# Redesigning a minibinder against the small subunit of 3-isopropylmalate dehydratase

The target is the small subunit of 3-isopropylmalate dehydratase from Gammaproteobacteria. Every structure here is a computer model, and every binding outcome was predicted by scoring such modelled interfaces; nothing was measured.

Target sequence: MTDNNKSNFDLLSACILASDDIDTDAIIPQTELVTTTKKGLGEGLFARWRFNEKRQPNHDFPLNHPTNKSAKVLITGRNFGCGSSREHAVWALKDAGIDVVLAMSFGEIFYRNAVRNSLLPGVINEATYKCLQLSAQQESNHLKIFLDLDAKKLHWQRLGQLGIEQLKMADFKIENGDLERVVKCQDDIDQTLMYSDQIDNFKYAYLSSNPWLNVVAN

Starting binder, the first reference: SQELLDEFDEITERFQARIFIEDLFSELGLTDEDKEELSRIRRRGQEILDEVDRRQEEGNEDLEDLLEEFEEVFEEYEEALEEAMRRARERRRR

Modelled complex:
């Protein structure tokens, strides 16, 4: 029986929010900060877009669609996280289960906060962004992607295609030092021996979900 | 019927996860022979998906035989890929 070895092998679910200039207030509205703890911030993620005035879901918003409910990757346009400095935006994304943002560019302070809090901020060019949008257009802004951190590449394929020639590939950019911080869950200066064990457990969980990455490195 | 289509989609996603791995291993030492075998199995899977589409266009909702066959093709692909990767790893160790 080898089901356990195979059952942990999943692609990352990605949701496209096809918009530029998504600012920190759009990501986590100020009104959501007063009523939530750090661990509850995900409930307020994109609240002005996710909910109507009666707190009922807007089913047209991509992250409310059932196919995107467990998204770990957010794909978006220029200037993600622009606006006022608000680390809560990063915390809200992480609490909602988002571990990666692929965007054409980021607000500078948001970018630094993301790295500090183990949210991977990957930069993609315009051609890649448009190709991802086209690939997801018929799938409710949803994609399954394979993310190769060592090569800094992403791979995807439209649902219903099994030809390897139809597999798409693109680069994403992140400085090596920033990638190391994201993977190691390192805040600035306060890593301890206990945090060292937690970083190793994080890598194990990631590689267990993507076991082939370990083989590629060898 | 929609439940069957959802099952096709689920298996297709698992299949595609393996295709990404095949692509990675083609850079790391799959032989042309391995690639040809894997390609033949992938083509059989695609033919089944194409037939699902044809039956849907014709209003034929009898898809259970195709689902069983598709599950078998995926299992065959997965086994062939695992074996090809095992041989590639052995070659890399010298």

## 1. R42L/M85R

The first variant joined two mutations, R42L on helix 2 and M85R on helix 3. Its computed binding went down sharply, and the reference stayed as it was. In the reference, binder Arg42 lay against Ile164 of the target, while Met85 had no lasting contact. The model could not place the variant reliably, so its new contacts cannot be read. Leucine is shorter than arginine and uncharged, which may have weakened the cover over Ile164, but the two mutations cannot be separated here.

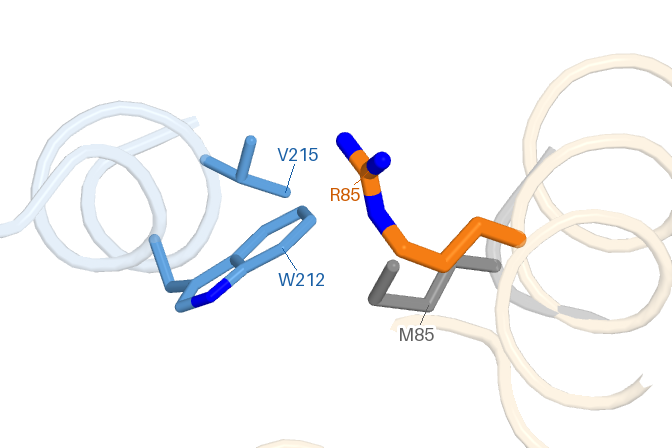
Close-up of M85R laid onto the earlier design's pose, with the old side chain in gray, the new one in orange and target residues Trp212 and Val215 in blue. These views use one predicted model apiece and draw its polar contacts as dashes; only those that persist from model to model count as bonds in the text.

## 2. E22A/L28P/E82H

This variant changed Glu22 on helix 1 to alanine, Leu28 in the following loop to proline, and Glu82 on helix 3 to histidine. By the model, it was much less likely to bind, and none of the three was kept. Glu22 had rested on target Ile164, and Glu82 had formed a salt bridge with target Lys6; Leu28 touched nothing consistently. No trustworthy pose came back. Proline's rigid ring may have disturbed the loop, though any of the three could be responsible.

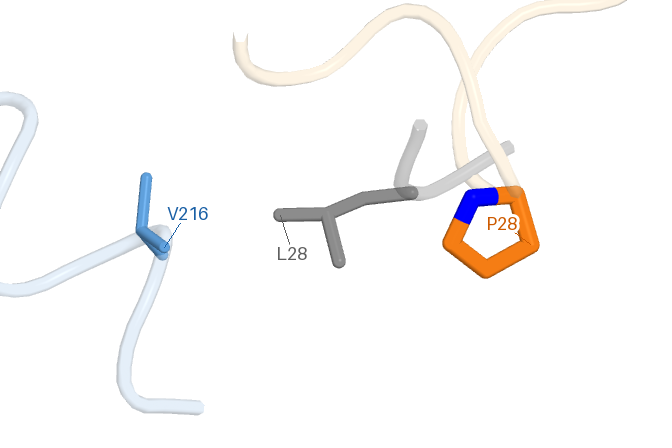
Close-up of L28P laid onto the earlier design's pose, with target residue Val216.

## 3. E13W/S39E

Here Glu13 on helix 1 became tryptophan and Ser39 on helix 2 became glutamate. The variant scored above the reference, and both mutations were carried forward. Glu13 had contacted only Lys144 of the target. Trp13 kept that contact and added Leu11 and Leu159. A large aromatic side chain probably covers these leucines better than a small charged one, even at the cost of a favorable charge near Lys144. Residue 39 had no steady contact before or after, so its share in the gain is unknown.

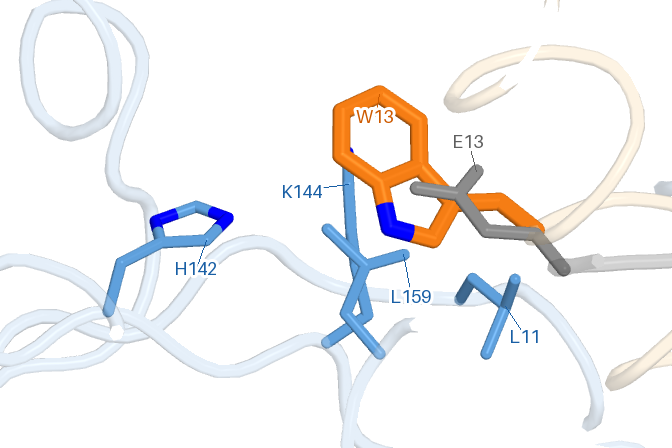
Close-up of E13W with target residues Leu11, His142, Lys144 and Leu159.

## 4. W13N/Q16L/I19F

Three helix 1 positions changed together: Trp13 to asparagine, Gln16 to leucine and Ile19 to phenylalanine. The model predicted much weaker binding, so the reference kept its original residues. There, Trp13 covered target Leu11, Lys144 and Leu159, and Ile19 sat against Leu162, Ile164 and Leu167. The Gln16 side chain packed on Gln157 and hydrogen-bonded to the backbone of Arg158 and Gln161. Leucine cannot make those hydrogen bonds, a likely part of the loss, but with no dependable pose the damage cannot be divided among the three.

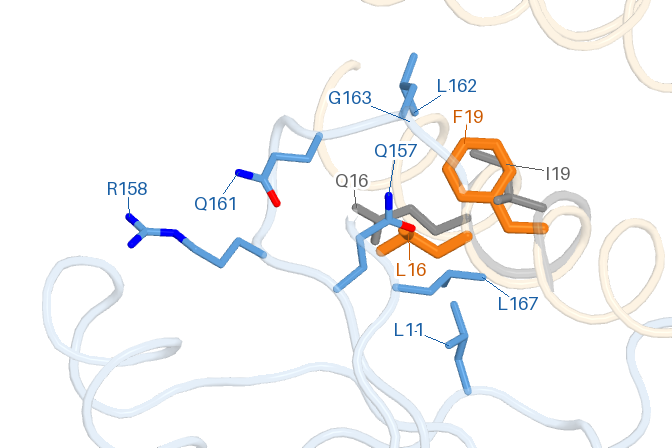
Close-up of Q16L and I19F laid onto the earlier design's pose, with target residues Leu11, Gln157, Arg158, Gln161, Leu162, Gly163 and Leu167.

## 5. F20Y/F25M/R42L

This variant combined F20Y and F25M on helix 1 with R42L on helix 2. It scored far below the reference and was dropped. Phe20 had packed against Phe146 and His155 of the target, and Arg42 against Ile164; Phe25 had no steady partner. The complex could not be modelled with confidence. Tyrosine brings a polar hydroxyl to a largely nonpolar site, which may have hurt, but R42L had also been present in an earlier failure, and neither mutation has been tested by itself.

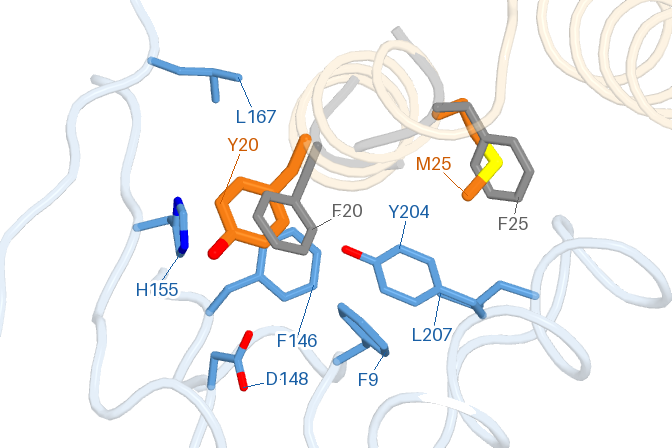
Close-up of F20Y and F25M laid onto the earlier design's pose, with target residues Phe9, Phe146, Asp148, His155, Leu167, Tyr204 and Leu207.

## 6. F20L

Next, Phe20 on helix 1 was changed to leucine, and nothing else. Computed binding went up, and Leu20 entered the reference. The new side chain still packed on target Phe146 and His155, the same two residues Phe20 had used, while the binder's pose shifted. The contact list therefore does not explain the gain. Perhaps the smaller leucine stays nonpolar yet lets the helix settle more comfortably.

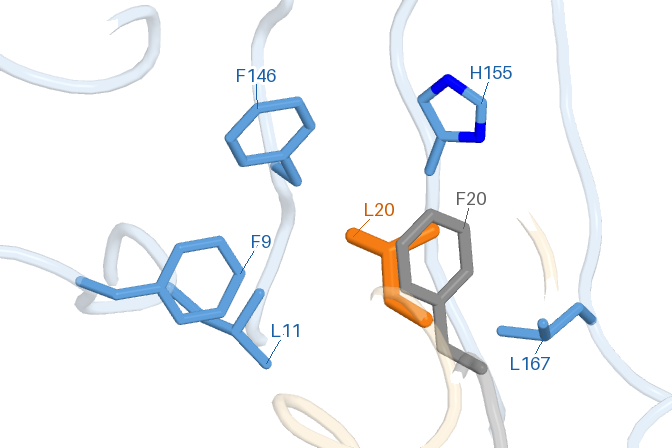
Close-up of F20L with target residues Phe9, Leu11, Phe146, His155 and Leu167.

## 7. S26R

A single mutation near the end of helix 1 replaced Ser26 with arginine. It was predicted to weaken binding greatly, and serine was retained. Neither side chain had a steady contact with the target. The pose moved, however, and binder Ala17 lost its packing on target Phe9. Arginine's bulk and charge may have forced the shift, although one lost contact seems too little to account for so large a fall.

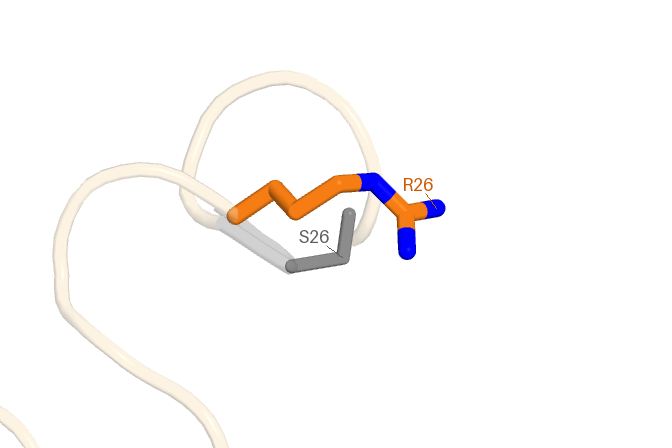
Close-up of S26R, with the old binder laid onto the new pose and no target residue near enough to be drawn.

## 8. L67A

Leu67 on helix 3 was cut back to alanine. By the model, the variant was far less likely to bind, so leucine remained. Leu67 had no steady contact with the target, which means no direct interaction explains the drop, and the variant gave no reliable pose to inspect. One possibility is that the larger nonpolar side chain helps hold the binder's own helices together.

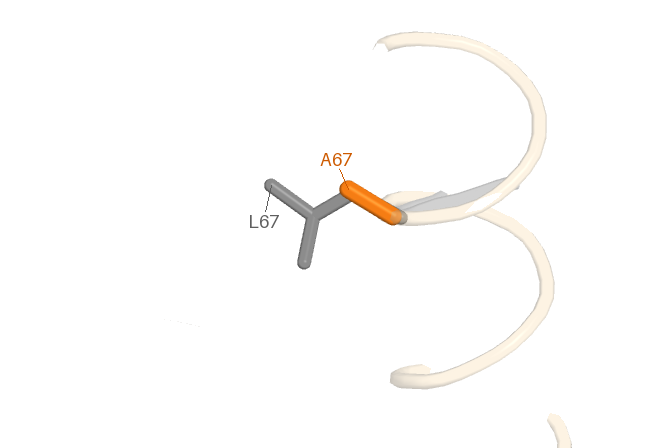
Close-up of L67A laid onto the earlier design's pose, with no target residue near enough to be drawn.

## 9. I19F

The I19F mutation, earlier tried in company, was now made alone on helix 1. It took predicted binding well below the reference, which kept isoleucine. Ile19 packed on Leu162, Ile164 and Leu167 of the target; the phenylalanine version had no confident placement. Both side chains are nonpolar, so size and shape are the likelier problem: the larger aromatic ring may not fit where isoleucine does.

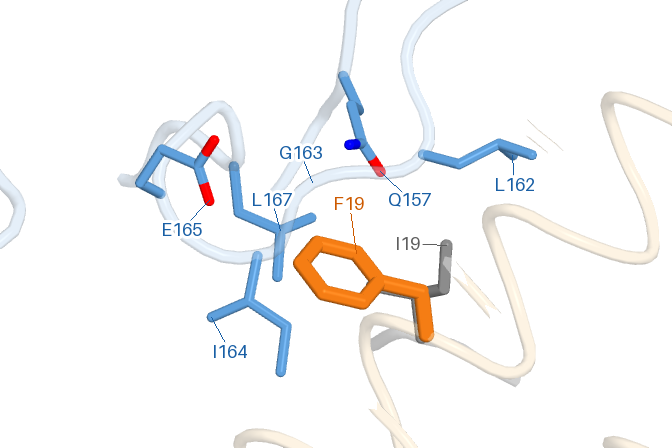
Close-up of I19F laid onto the earlier design's pose, with target residues Gln157, Leu162, Gly163, Ile164, Glu165 and Leu167.

## 10. D23Y/S26R

This variant paired D23Y with S26R, both on helix 1. Its computed binding was much lower, and neither mutation was adopted. Asp23 had packed against target Ile164 and Leu167, while Ser26 had no steady contact. The new contacts could not be read with confidence. S26R had already been harmful alone, so it may account for this result too; what Tyr23 does by itself remains open.

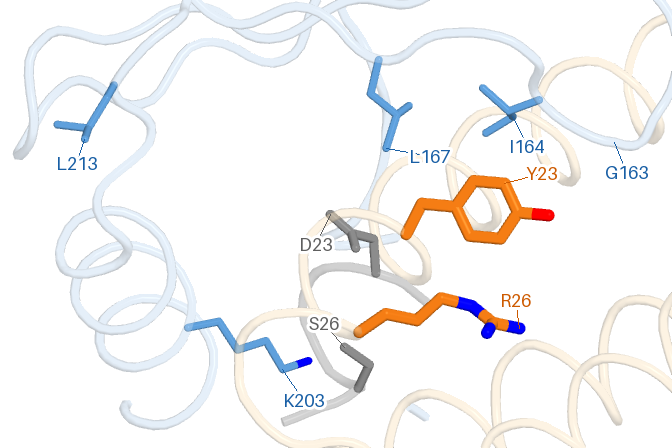
Close-up of D23Y and S26R with target residues Gly163, Ile164, Leu167, Lys203 and Leu213.

## 11. R42E

Arg42 on helix 2 was replaced by glutamate, with no other change. The model put this variant far below the reference, and arginine stayed. Because the mutation stood alone, the loss can be assigned to this position. Arg42 had packed on target Ile164, and no dependable pose showed what Glu42 would do. Glutamate is shorter and carries the opposite charge, so either the lost reach or the reversed charge could be to blame.

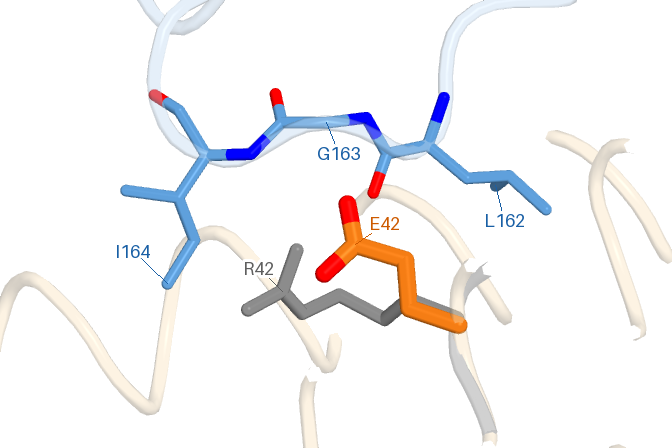
Close-up of R42E laid onto the earlier design's pose, with target residues Leu162, Gly163 and Ile164.

## 12. R14K/D23Y/M85I

Two helix 1 mutations, R14K and D23Y, were joined by M85I on helix 3. The variant was predicted to strengthen binding, and all three entered the reference. Tyr23 packed on Ile164 and Leu167 of the target, just as Asp23 had, though the pose shifted. Positions 14 and 85 had no steady contact before or after. An aromatic ring plausibly suits two nonpolar neighbors better than a charged aspartate does, but the gain belongs to the set, since no variant isolated D23Y.

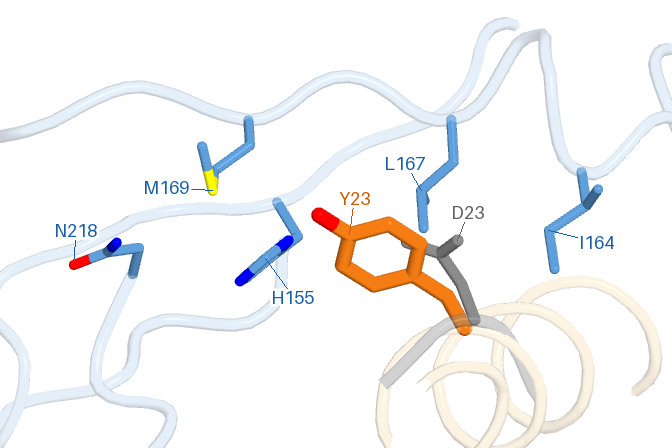
Close-up of D23Y, with the old binder laid onto the new pose and target residues His155, Ile164, Leu167, Met169 and Asn218.

## 13. R42H/E82H

Histidine replaced both Arg42 on helix 2 and Glu82 on helix 3. Predicted binding fell steeply, and the reference was unchanged. Arg42 still packed on target Ile164, whereas Glu82 no longer held the salt bridge to Lys6 seen in the starting design. No reliable pose emerged. Histidine is shorter than arginine and mostly uncharged near neutral pH, which fits the earlier loss with R42E, though E82H may have contributed.

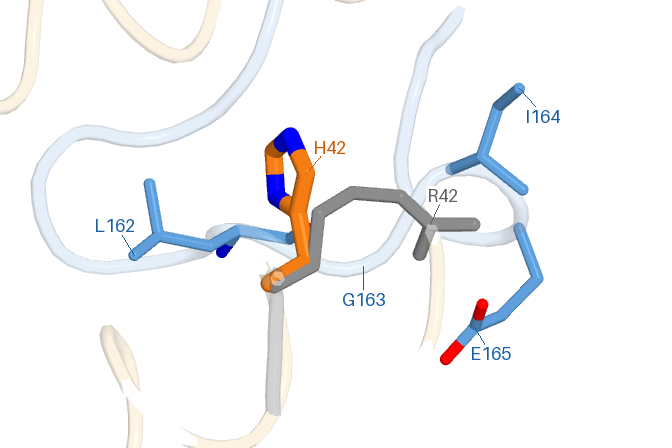
Close-up of R42H laid onto the earlier design's pose, with target residues Leu162, Gly163, Ile164 and Glu165.

## 14. L20N/R42I

This variant changed Leu20 on helix 1 to asparagine and Arg42 on helix 2 to isoleucine. It was much less likely to bind, by the model, and was set aside. In the reference, Leu20 packed on target Phe9, Phe146, His155 and Leu167, and Arg42 on Ile164. The variant could not be placed confidently. Asparagine's polar side chain is a poor match for so nonpolar a site, but the replacement of Arg42 may have done equal harm.

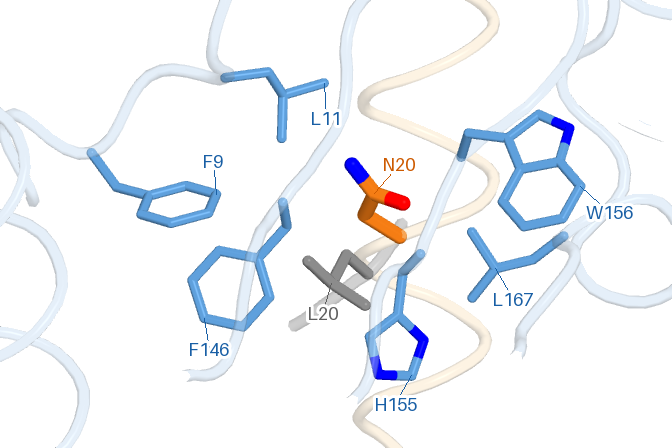
Close-up of L20N laid onto the earlier design's pose, with target residues Phe9, Leu11, Phe146, His155, Trp156 and Leu167.

## 15. Q16Y/I85W/R92L

Gln16 on helix 1 became tyrosine, while helix 3 received I85W and R92L. The variant scored far below the reference, and none of its mutations was kept. Gln16 packed on target Gln157 and its side chain hydrogen-bonded to the backbone of Arg158 and Gln161; residues 85 and 92 had no steady contacts. With no trustworthy pose, the cause stays uncertain. Tyrosine is bulkier and lacks glutamine's amide, so those hydrogen bonds may have been lost.

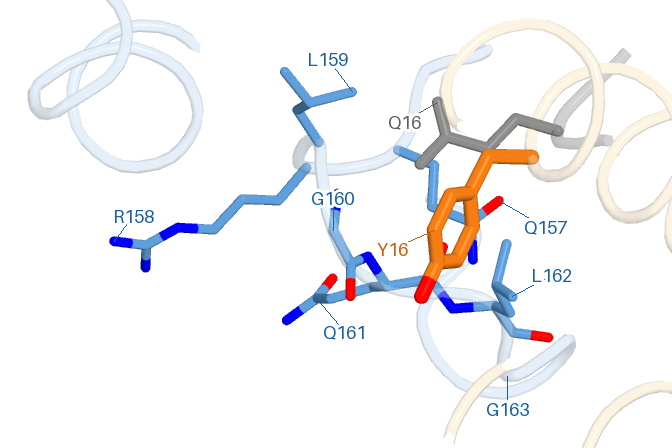
Close-up of Q16Y laid onto the earlier design's pose, with target residues Gln157, Arg158, Leu159, Gly160, Gln161, Leu162 and Gly163.

## 16. F25L/L28S/G45S

The mutations here were F25L at the end of helix 1, L28S in the loop and G45S on helix 2. Together they were predicted to weaken binding greatly, and the reference stood. Phe25 had packed on target Leu213; Leu25 moved to Trp212. Ser28 brushed Trp212 and Leu213, and residue 45 grazed Leu162 both before and after. Elsewhere, binder Leu20 lost Leu167. Leucine offers less surface than phenylalanine, but these modest changes do not fully explain the size of the drop.

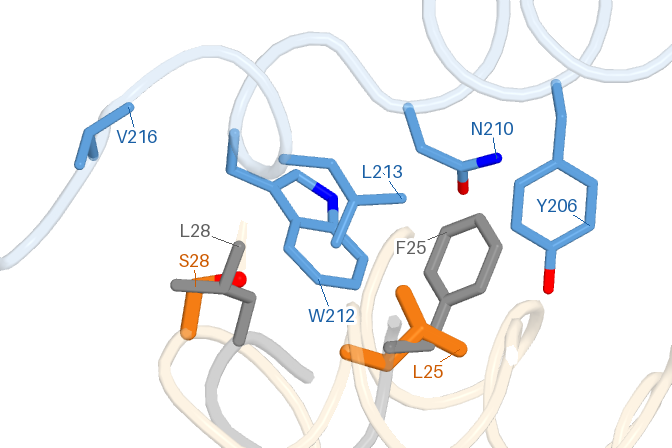
Close-up of F25L and L28S with target residues Tyr206, Asn210, Trp212, Leu213 and Val216.

## The best design

The best design overall was the R14K/D23Y/M85I variant, which also carried E13W, S39E and F20L. Its computed binding was far above that of the starting binder, and its interface was modelled with confidence.

Final binder: SQELLDEFDEITWKFQARILIEYLFSELGLTDEDKEELERIRRRGQEILDEVDRRQEEGNEDLEDLLEEFEEVFEEYEEALEEAIRRARERRRR

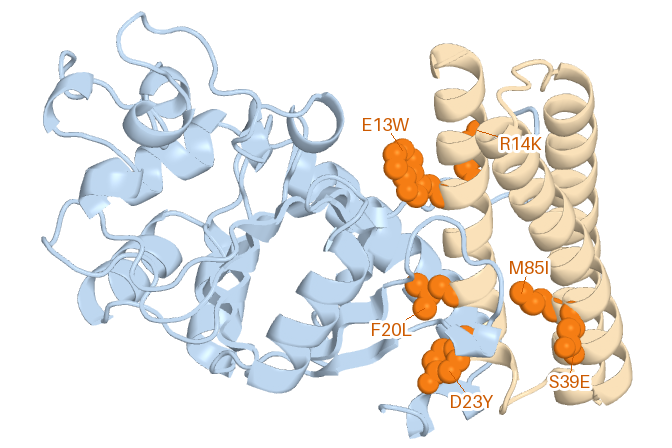
The whole final complex, with the target in pale blue, the binder in pale orange and the side chains that differ from the start as orange spheres.

## What this target wants from a binder

The predictions favor a helix 1 that lays mostly nonpolar side chains across the target, with helix 2 adding support. At position 13, a broad aromatic such as tryptophan suits target His142, Lys144 and Leu159. Position 20 calls for a compact nonpolar residue: leucine beat phenylalanine directly, while tyrosine and asparagine appeared only in failed combinations. Position 19 favors isoleucine, since phenylalanine alone was costly. Tyrosine at 23 is promising beside Ile164 and Leu167, but was never isolated.

Two polar positions also deserve care. Gln16 is best kept for its side-chain hydrogen bonds to the target's backbone, although both replacements came with other mutations. Arg42, over Ile164, is best left long and positively charged: glutamate failed alone, and leucine, histidine and isoleucine failed in company.

The model also warns against arginine at 26 and alanine at 67, even though neither original residue touches the target steadily. Changes to Phe25 and Leu28 look risky too, with less certainty, because they were tested only in groups.